How does a small helical protein hold on to a surface where oily and charged side chains lie side by side? Covering the oily ones shields them from water, but burying a charge without a partner is costly. This site, mostly beta strand with adjoining loop and helix, belongs to an ester cyclase from Acidimicrobiales.

Target sequence: MSSNDSDKIRLVEEHYQSFWHGNLDDFDQQLSPDFVDESAPPGARQGPLGVKEWAAVARSVFSPMAVTIDDAMVADNVVVVHARWRGRQVVEFMGRQPADGDITFGGIVVWQFGDDGRIARRTAFFDPQTAMKVVPA

Starting binder, a 71-residue minibinder: SLIEFIKEINEKLKEFLENGGKNDPEKRKKFYEENFGIESDDADEVKEELKKKIKDPIKLIVYKYIVDEIE

A model of the two together, with the target as the first chain:
């Protein structure tokens, strides 16, 4: 793995940390101005602003939330990560009530980098309805 | 393509989970055989066989994720 590949993985890690710690202004340097989230709900705003809006909502629903990258691989301008979320749902969201405990789920996320060295596209492969588990006490 | 590959196997995972496969060793064995060509219901054995069989490191990451979700 080249040092350029390691830089791409590090930027994805930094983006997750910025997201869940609420450092949303970081997104302007992490995401391309024409960033596209292929997994965003219909009608979501384009670009980094849309991600900031979603992050504010997500952090109000899931607090705290930690993301761990369990594995990652780079091919050209693409980073594929197997990531795991663990946290707590604190309000009802999308018809799902908060659980009596931590929630966890895993997923594959594909991140594509643009020529400016920023993240240009995200495609996520996980379904919280079927993948989310409550961690036993 | 990579996106199509991940989408296809993830849809098969979703169907497996929706059909109660997680708690059924025979369904796990069938899934691994049909999708990975590996005859086993043991996740550690399946992962070791995947390391031998799969040359593409991205496919390997995706398949190991699938095994983790089935278990």
């Amino acid at each position: 793995m080249s040092s350029n590949d390691s830089d791409k993985i590090r930027l994805v890690e930094e983006h997750y940390q910025s997201f869940w710690h609420g450092n949303l202004d970081d997104f302007d340097q992490q995401l391309s101005p024409d960033f596209v989230d292929e997994s965003a709900p219909p009608g979501a705003r384009q670009g980094p602003l849309g991600v900031k809006e979603w992050a504010a909502v997500a952090r109000s629903v899931f607090s705290p939330m930690a993301v761990t990258i369990d594995d990652a691989m780079v091919a050209d301008n693409v980073v594929v990560v197997h990531a795991r979320w663990r946290g707590r749902q604190v309000v009802e969201f999308m018809g799902r009530q908060p659980a009596d405990g931590d929630i966890t789920f895993g997923g594959i996320v594909v991140w594509q980098f643009g020529d400016d060295g920023r993240i240009a596209r995200r495609t996520a492969f996980f379904d919280p309805q079927t993948a989310m588990k409550v961690v036993p006490a | 393509s990579l996106i199509e590959f991940i989408k296809e196997i993830n849809e098969k995972l979703k169907e497996f989970l929706e059909n109660g496969g997680k708690n059924d060793p025979e369904k796990r064995k069938k899934f691994y055989e049909e999708n990975f060509g590996i005859e086993s219901d043991d996740a550690d054995e399946v992962k070791e066989e995947l390391k031998k069989k799969i040359k593409d490191p991205i496919k390997l990451i995706v398949y190991k994720y699938i095994v983790d979700e089935i278990e």

All structures here are computed, and every outcome is a prediction drawn from them rather than a measurement.

At the start, the binder's first helix sets Ile3 and Ile6 against a patch formed by the target's Ile108, Val110, Thr123 and Phe125. Its fourth helix supplies Pro57, Ile58, Ile61, Lys64 and Tyr65, reaching from target Asp71 and Met73 to His82 and Ile108. Each trial edits the running best, initially this design.

Does the E18R variant bind more or less avidly than the running best?

About equally, by prediction. Position 18, on the binder's first helix, swaps a negative charge for a positive one, but neither side chain makes steady contact with the target. The edit is not kept.

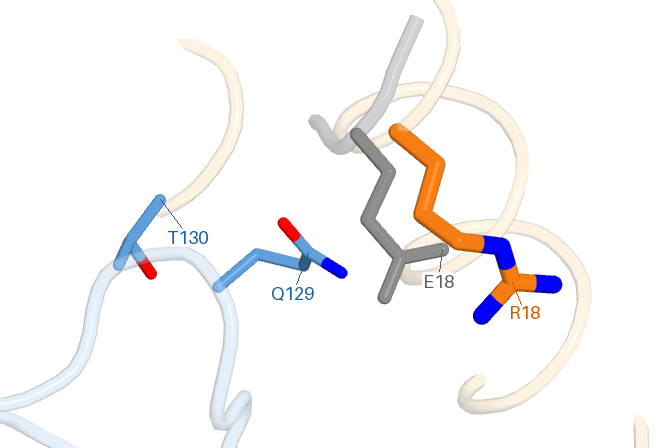
E18R near target Gln129 and Thr130, with the old side chain gray, the new one orange and target residues blue. The close-ups each come from a single predicted structure, whose polar contacts are dashed; only those that persist from model to model count as bonds in the text.

Verdict on I6M+K14H+I58W?

Strongly detrimental in the prediction, with no reliable bound arrangement found. Before the edits, binder Ile6 rests on target Ile108 and Phe125, Ile58 on Met73 and Val80, and Lys14 just grazes Asp127. Reshaping two hydrophobic contacts may spoil the fit, but no single edit can be blamed.

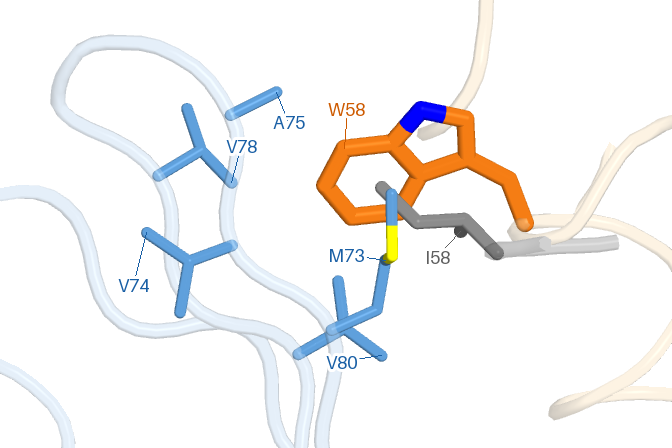
I58W with target Met73, Val74, Ala75, Val78 and Val80.

Is Y65F something I'd regret ordering?

Probably; predicted binding gets worse. Without its hydroxyl, the ring on the fourth helix still lies against target His82, Gly107 and Ile108, while binder Ile3 loses touch with target Thr123. That may reflect a small shift in seating, though the contacts give no clear cause. Tyr65 stays.

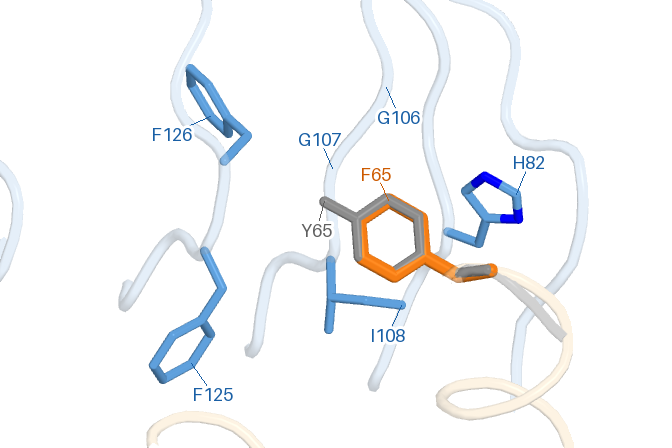
Y65F with target His82, Ile108, Phe125 and neighbors.

Before I put N10H on the order sheet, does it hurt binding?

No, it is predicted to help. Asn10, on the first helix, only brushes target Phe125 and Phe126, whereas histidine settles against both, and binder Lys7 now reaches Phe125 too. A flat ring plausibly covers these aromatic residues better than a small amide. This becomes the running best.

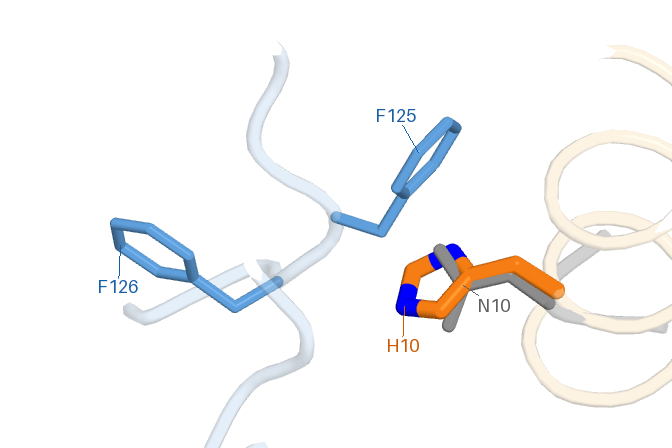
N10H with target Phe125 and Phe126.

Would P57T+E69A be a gain or a loss?

Neither, as modelled. On the fourth helix, threonine keeps proline's contact with target Met73, while alanine gives up Glu69's salt bridge to target Arg84 and scarcely reaches Asp127.

The first helix's contacts also change. Binder His10 trades packing on target Phe126 for a hydrogen bond to its backbone, and joins binder Leu13 against target Pro128. Binder Ile3 leaves target Phe125, and binder Lys22 no longer sits near the like-charged target Lys133. Gains and losses may cancel, and neither edit is kept.

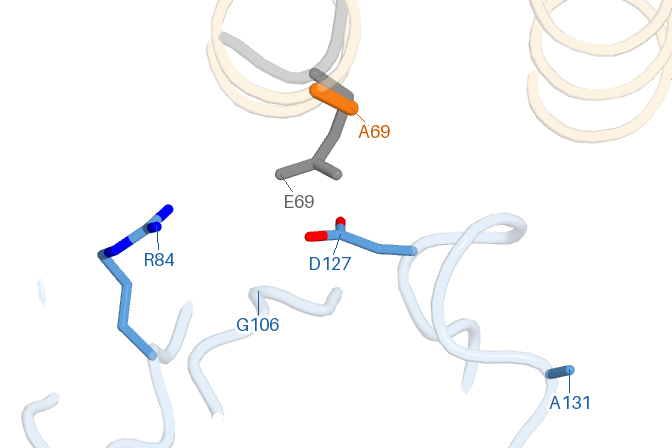
E69A with target Arg84, Gly106, Asp127 and Ala131.

Does H10F+K64G bind more or less avidly than the running best?

Much less avidly, the prediction says. Phe10 retains the contacts with target Phe125 and Phe126 and adds Ile108, but Gly64 loses lysine's salt bridge to target Asp71. Glycine also tends to destabilize helices, making it a plausible culprit, although the two effects are not separated.

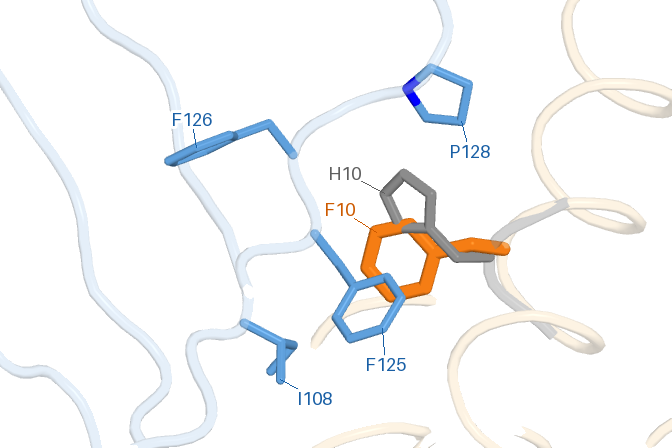
H10F with target Ile108, Phe125, Phe126 and Pro128.

Verdict on Y65F+D68E?

Beneficial, by prediction, and both edits are carried forward. Phe65 stays against target His82, Gly107 and Ile108, dropping the contact Tyr65 has with Gly106 in this background. Binder Asp68 only skims target His82, while the longer Glu68 approaches target Asp70, a like charge. These contacts do not explain the gain. Y65F alone fared worse before His10 arrived, so its effect may depend on its surroundings.

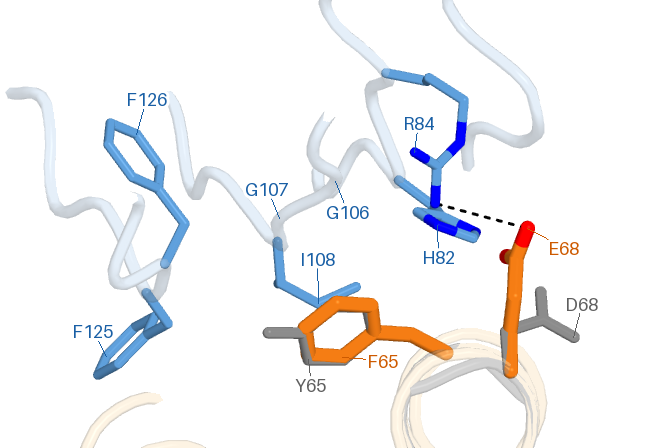
Y65F+D68E with target His82, Arg84, Ile108 and neighbors.

Would I regret ordering I6V+H10N+V62I?

Probably; predicted binding is far worse, and no dependable complex emerges. The edits shorten Ile6, remove the His10 ring from target Phe125 and Phe126, and enlarge binder Val62, which touches target Ile108. Undoing the helpful histidine likely contributes, but all three disturb the same hydrophobic patch.

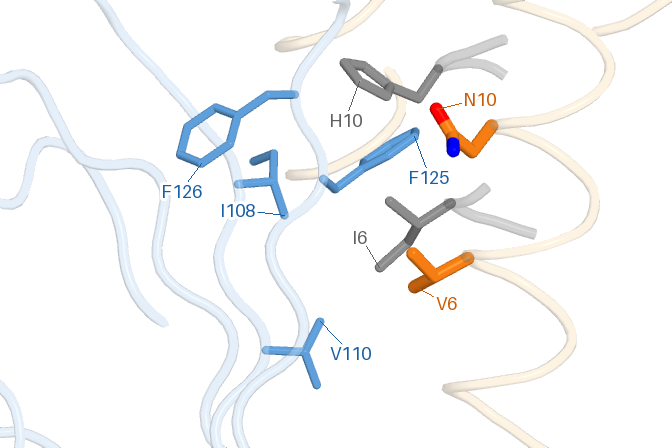
I6V+H10N with target Ile108, Val110, Phe125 and Phe126.

Before I order L2M+I6Y+E68T, does it hurt binding?

Yes, predicted binding suffers badly, leaving the binder's placement uncertain. Binder Leu2 has only glancing contact with target Val78 and Val80, and threonine at 68 removes a charge near target Asp70. Tyrosine at 6 is the likelier suspect, bringing a large, polar-tipped ring to where isoleucine meets target Ile108 and Phe125, but it is not tested alone.

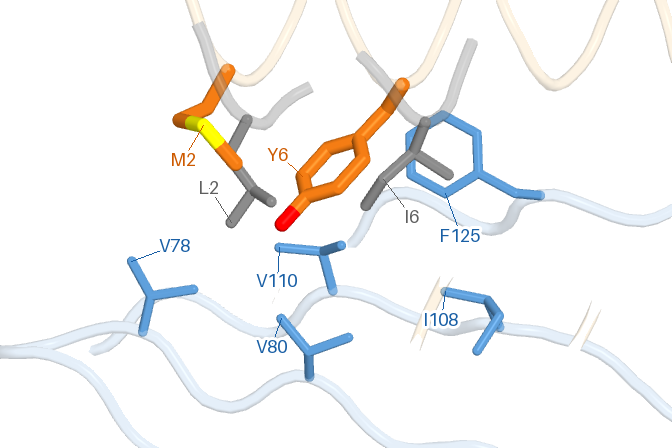
L2M+I6Y with target Val78, Val80, Ile108, Val110 and Phe125.

Would I6W+F65S be a gain or a loss?

A large predicted loss, without a credible bound structure. Binder Ile6 and Phe65 both contact target Ile108, from different helices. Tryptophan may crowd the first spot, while small, polar serine would leave target His82 and Gly107 less covered at the second. Either could be responsible.

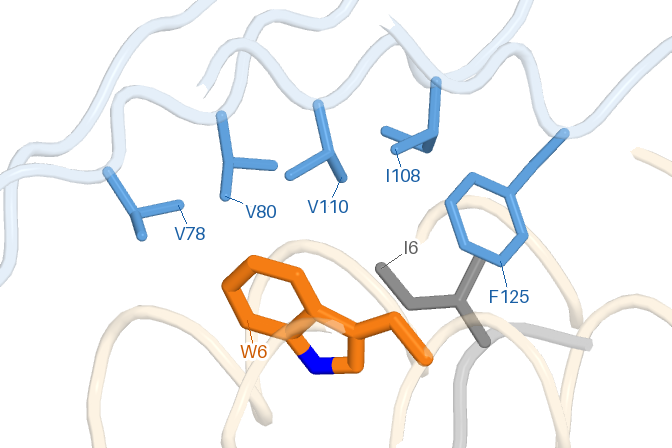
I6W with target Val78, Val80, Ile108, Val110 and Phe125.

Does I6F bind more or less avidly than the running best?

Far less avidly, as computed, with no trustworthy docking. Here position 6 is changed alone. Phenylalanine is hydrophobic too, so the space against target Ile108 and Phe125 apparently demands a particular shape. That fits the poor showing of variants carrying methionine, valine, tyrosine or tryptophan here, though each includes other edits.

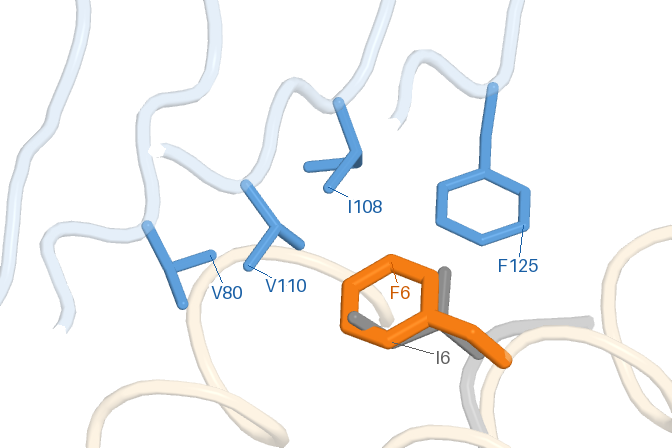
I6F laid onto the earlier design's pose, with target Val80, Ile108, Val110 and Phe125.

Verdict on K7R+E18R+K27E?

Beneficial in the prediction, and all three enter the running best. Arg7 lies on target Phe125 as lysine did, and position 27, on the second helix, has no steady target contact either way. Unlike glutamate, Arg18 forms a salt bridge with target Asp127 and rests against Thr130. That charge pairing is an appealing explanation, but E18R alone changed little in the starting design, so it cannot take sole credit.

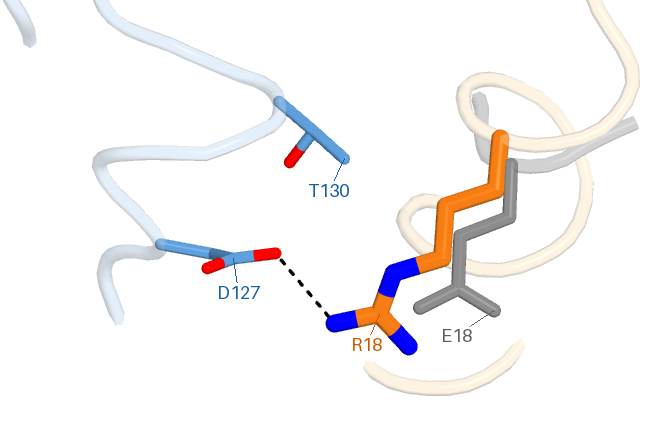
E18R with target Asp127 and Thr130.

Is L2H+I61L+E68D something I'd regret ordering?

Not really; predicted binding is about unchanged. Leu61 covers target Asp71, Ala72 and Met73 as isoleucine does. His2 gives up a faint contact, and Asp68 withdraws from target Asp70 to brush His82. Binder Ile3 also slips off target Thr123 and Phe125. The combination is tolerated but not kept, and it suggests that Glu68 is not essential.

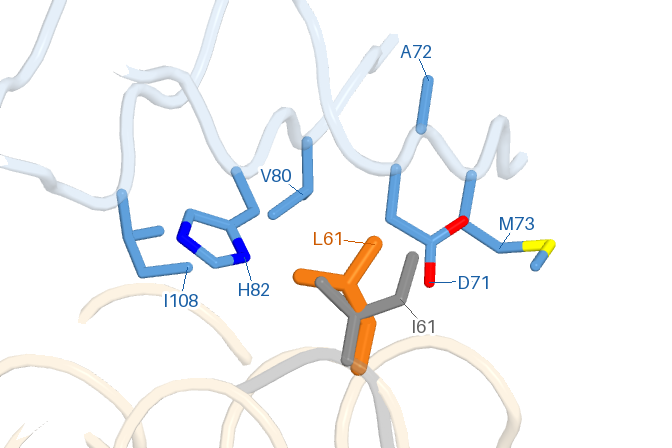
I61L with target Asp71, Ala72, Met73 and neighbors.

Before I put K14I on the order sheet, does it hurt binding?

No, it is modelled as essentially neutral. Binder Lys14, on the first helix, now lies against target Asp127, and isoleucine does the same. The lysine's charge apparently adds little here. Lys14 stays.

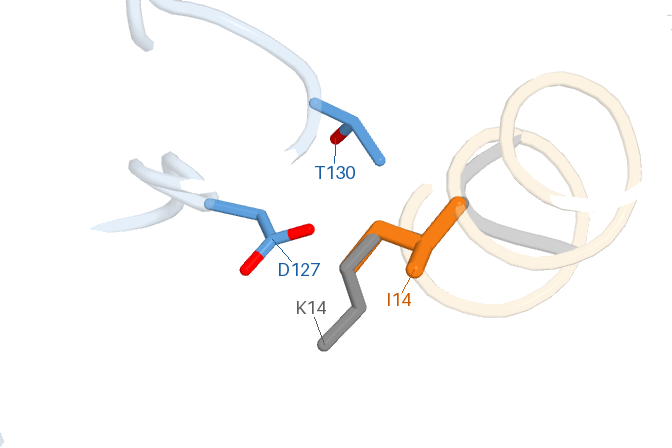
K14I with target Asp127 and Thr130.

Would K14I+E33K be a gain or a loss?

Neither, according to the prediction. Ile14 again takes over the contact with target Asp127, and position 33, on the second helix, holds no steady target contact with either charge. Binder Lys64 loses its salt bridge to target Asp71 without evident cost, hinting that this bridge alone does not explain the drop with H10F+K64G. Neither edit is kept.

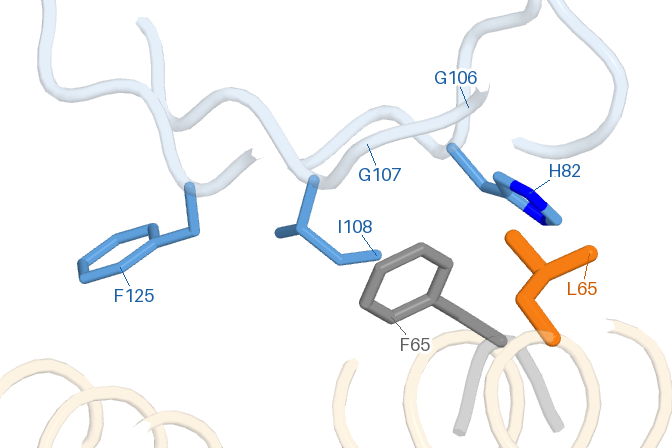
F65L laid onto the earlier design's pose, with target His82, Ile108, Phe125 and neighbors.



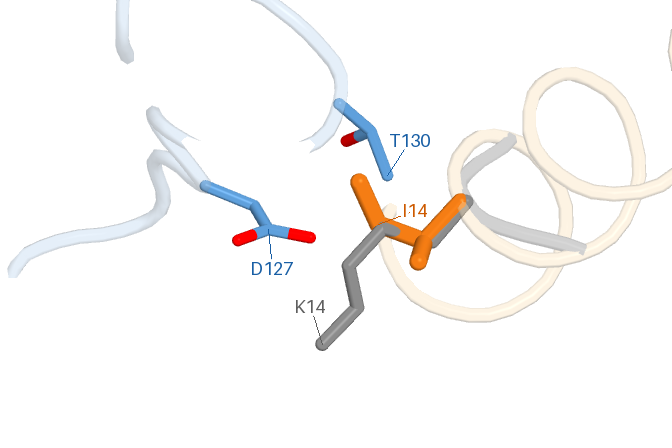
K14I with target Asp127 and Thr130.

The best design overall carries K7R+N10H+E18R+K27E+Y65F+D68E. It is predicted to bind far better than the start, with a confidently modelled interface.

Final sequence: SLIEFIREIHEKLKEFLRNGGKNDPEERKKFYEENFGIESDDADEVKEELKKKIKDPIKLIVYKFIVEEIE

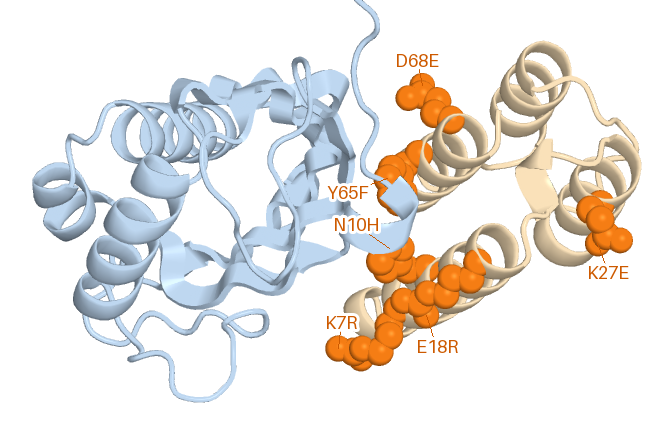
The final complex, target pale blue and binder pale orange, with side chains that differ from the start as orange spheres.

What does this target want from a binder?

The predictions favor close hydrophobic packing around target Ile108 and Phe125. On the binder's first helix, that means isoleucine at 6, hydrophobic Ile3 and histidine at 10. On the fourth, they favor an aromatic ring at 65, with Ile58 and either isoleucine or leucine at 61 covering target Met73. At the edge, the best design pairs Arg18 with target Asp127, Lys64 with Asp71 and Glu69 with Arg84, though the last two bridges can each vanish with little predicted change. Position 14 accepts lysine or isoleucine.

The clearest thing to avoid is a bulky ring at 6. Caution also applies to glycine at 64, tryptophan at 58 and nonaromatic residues at 65, each seen only alongside other edits in variants predicted to bind far worse.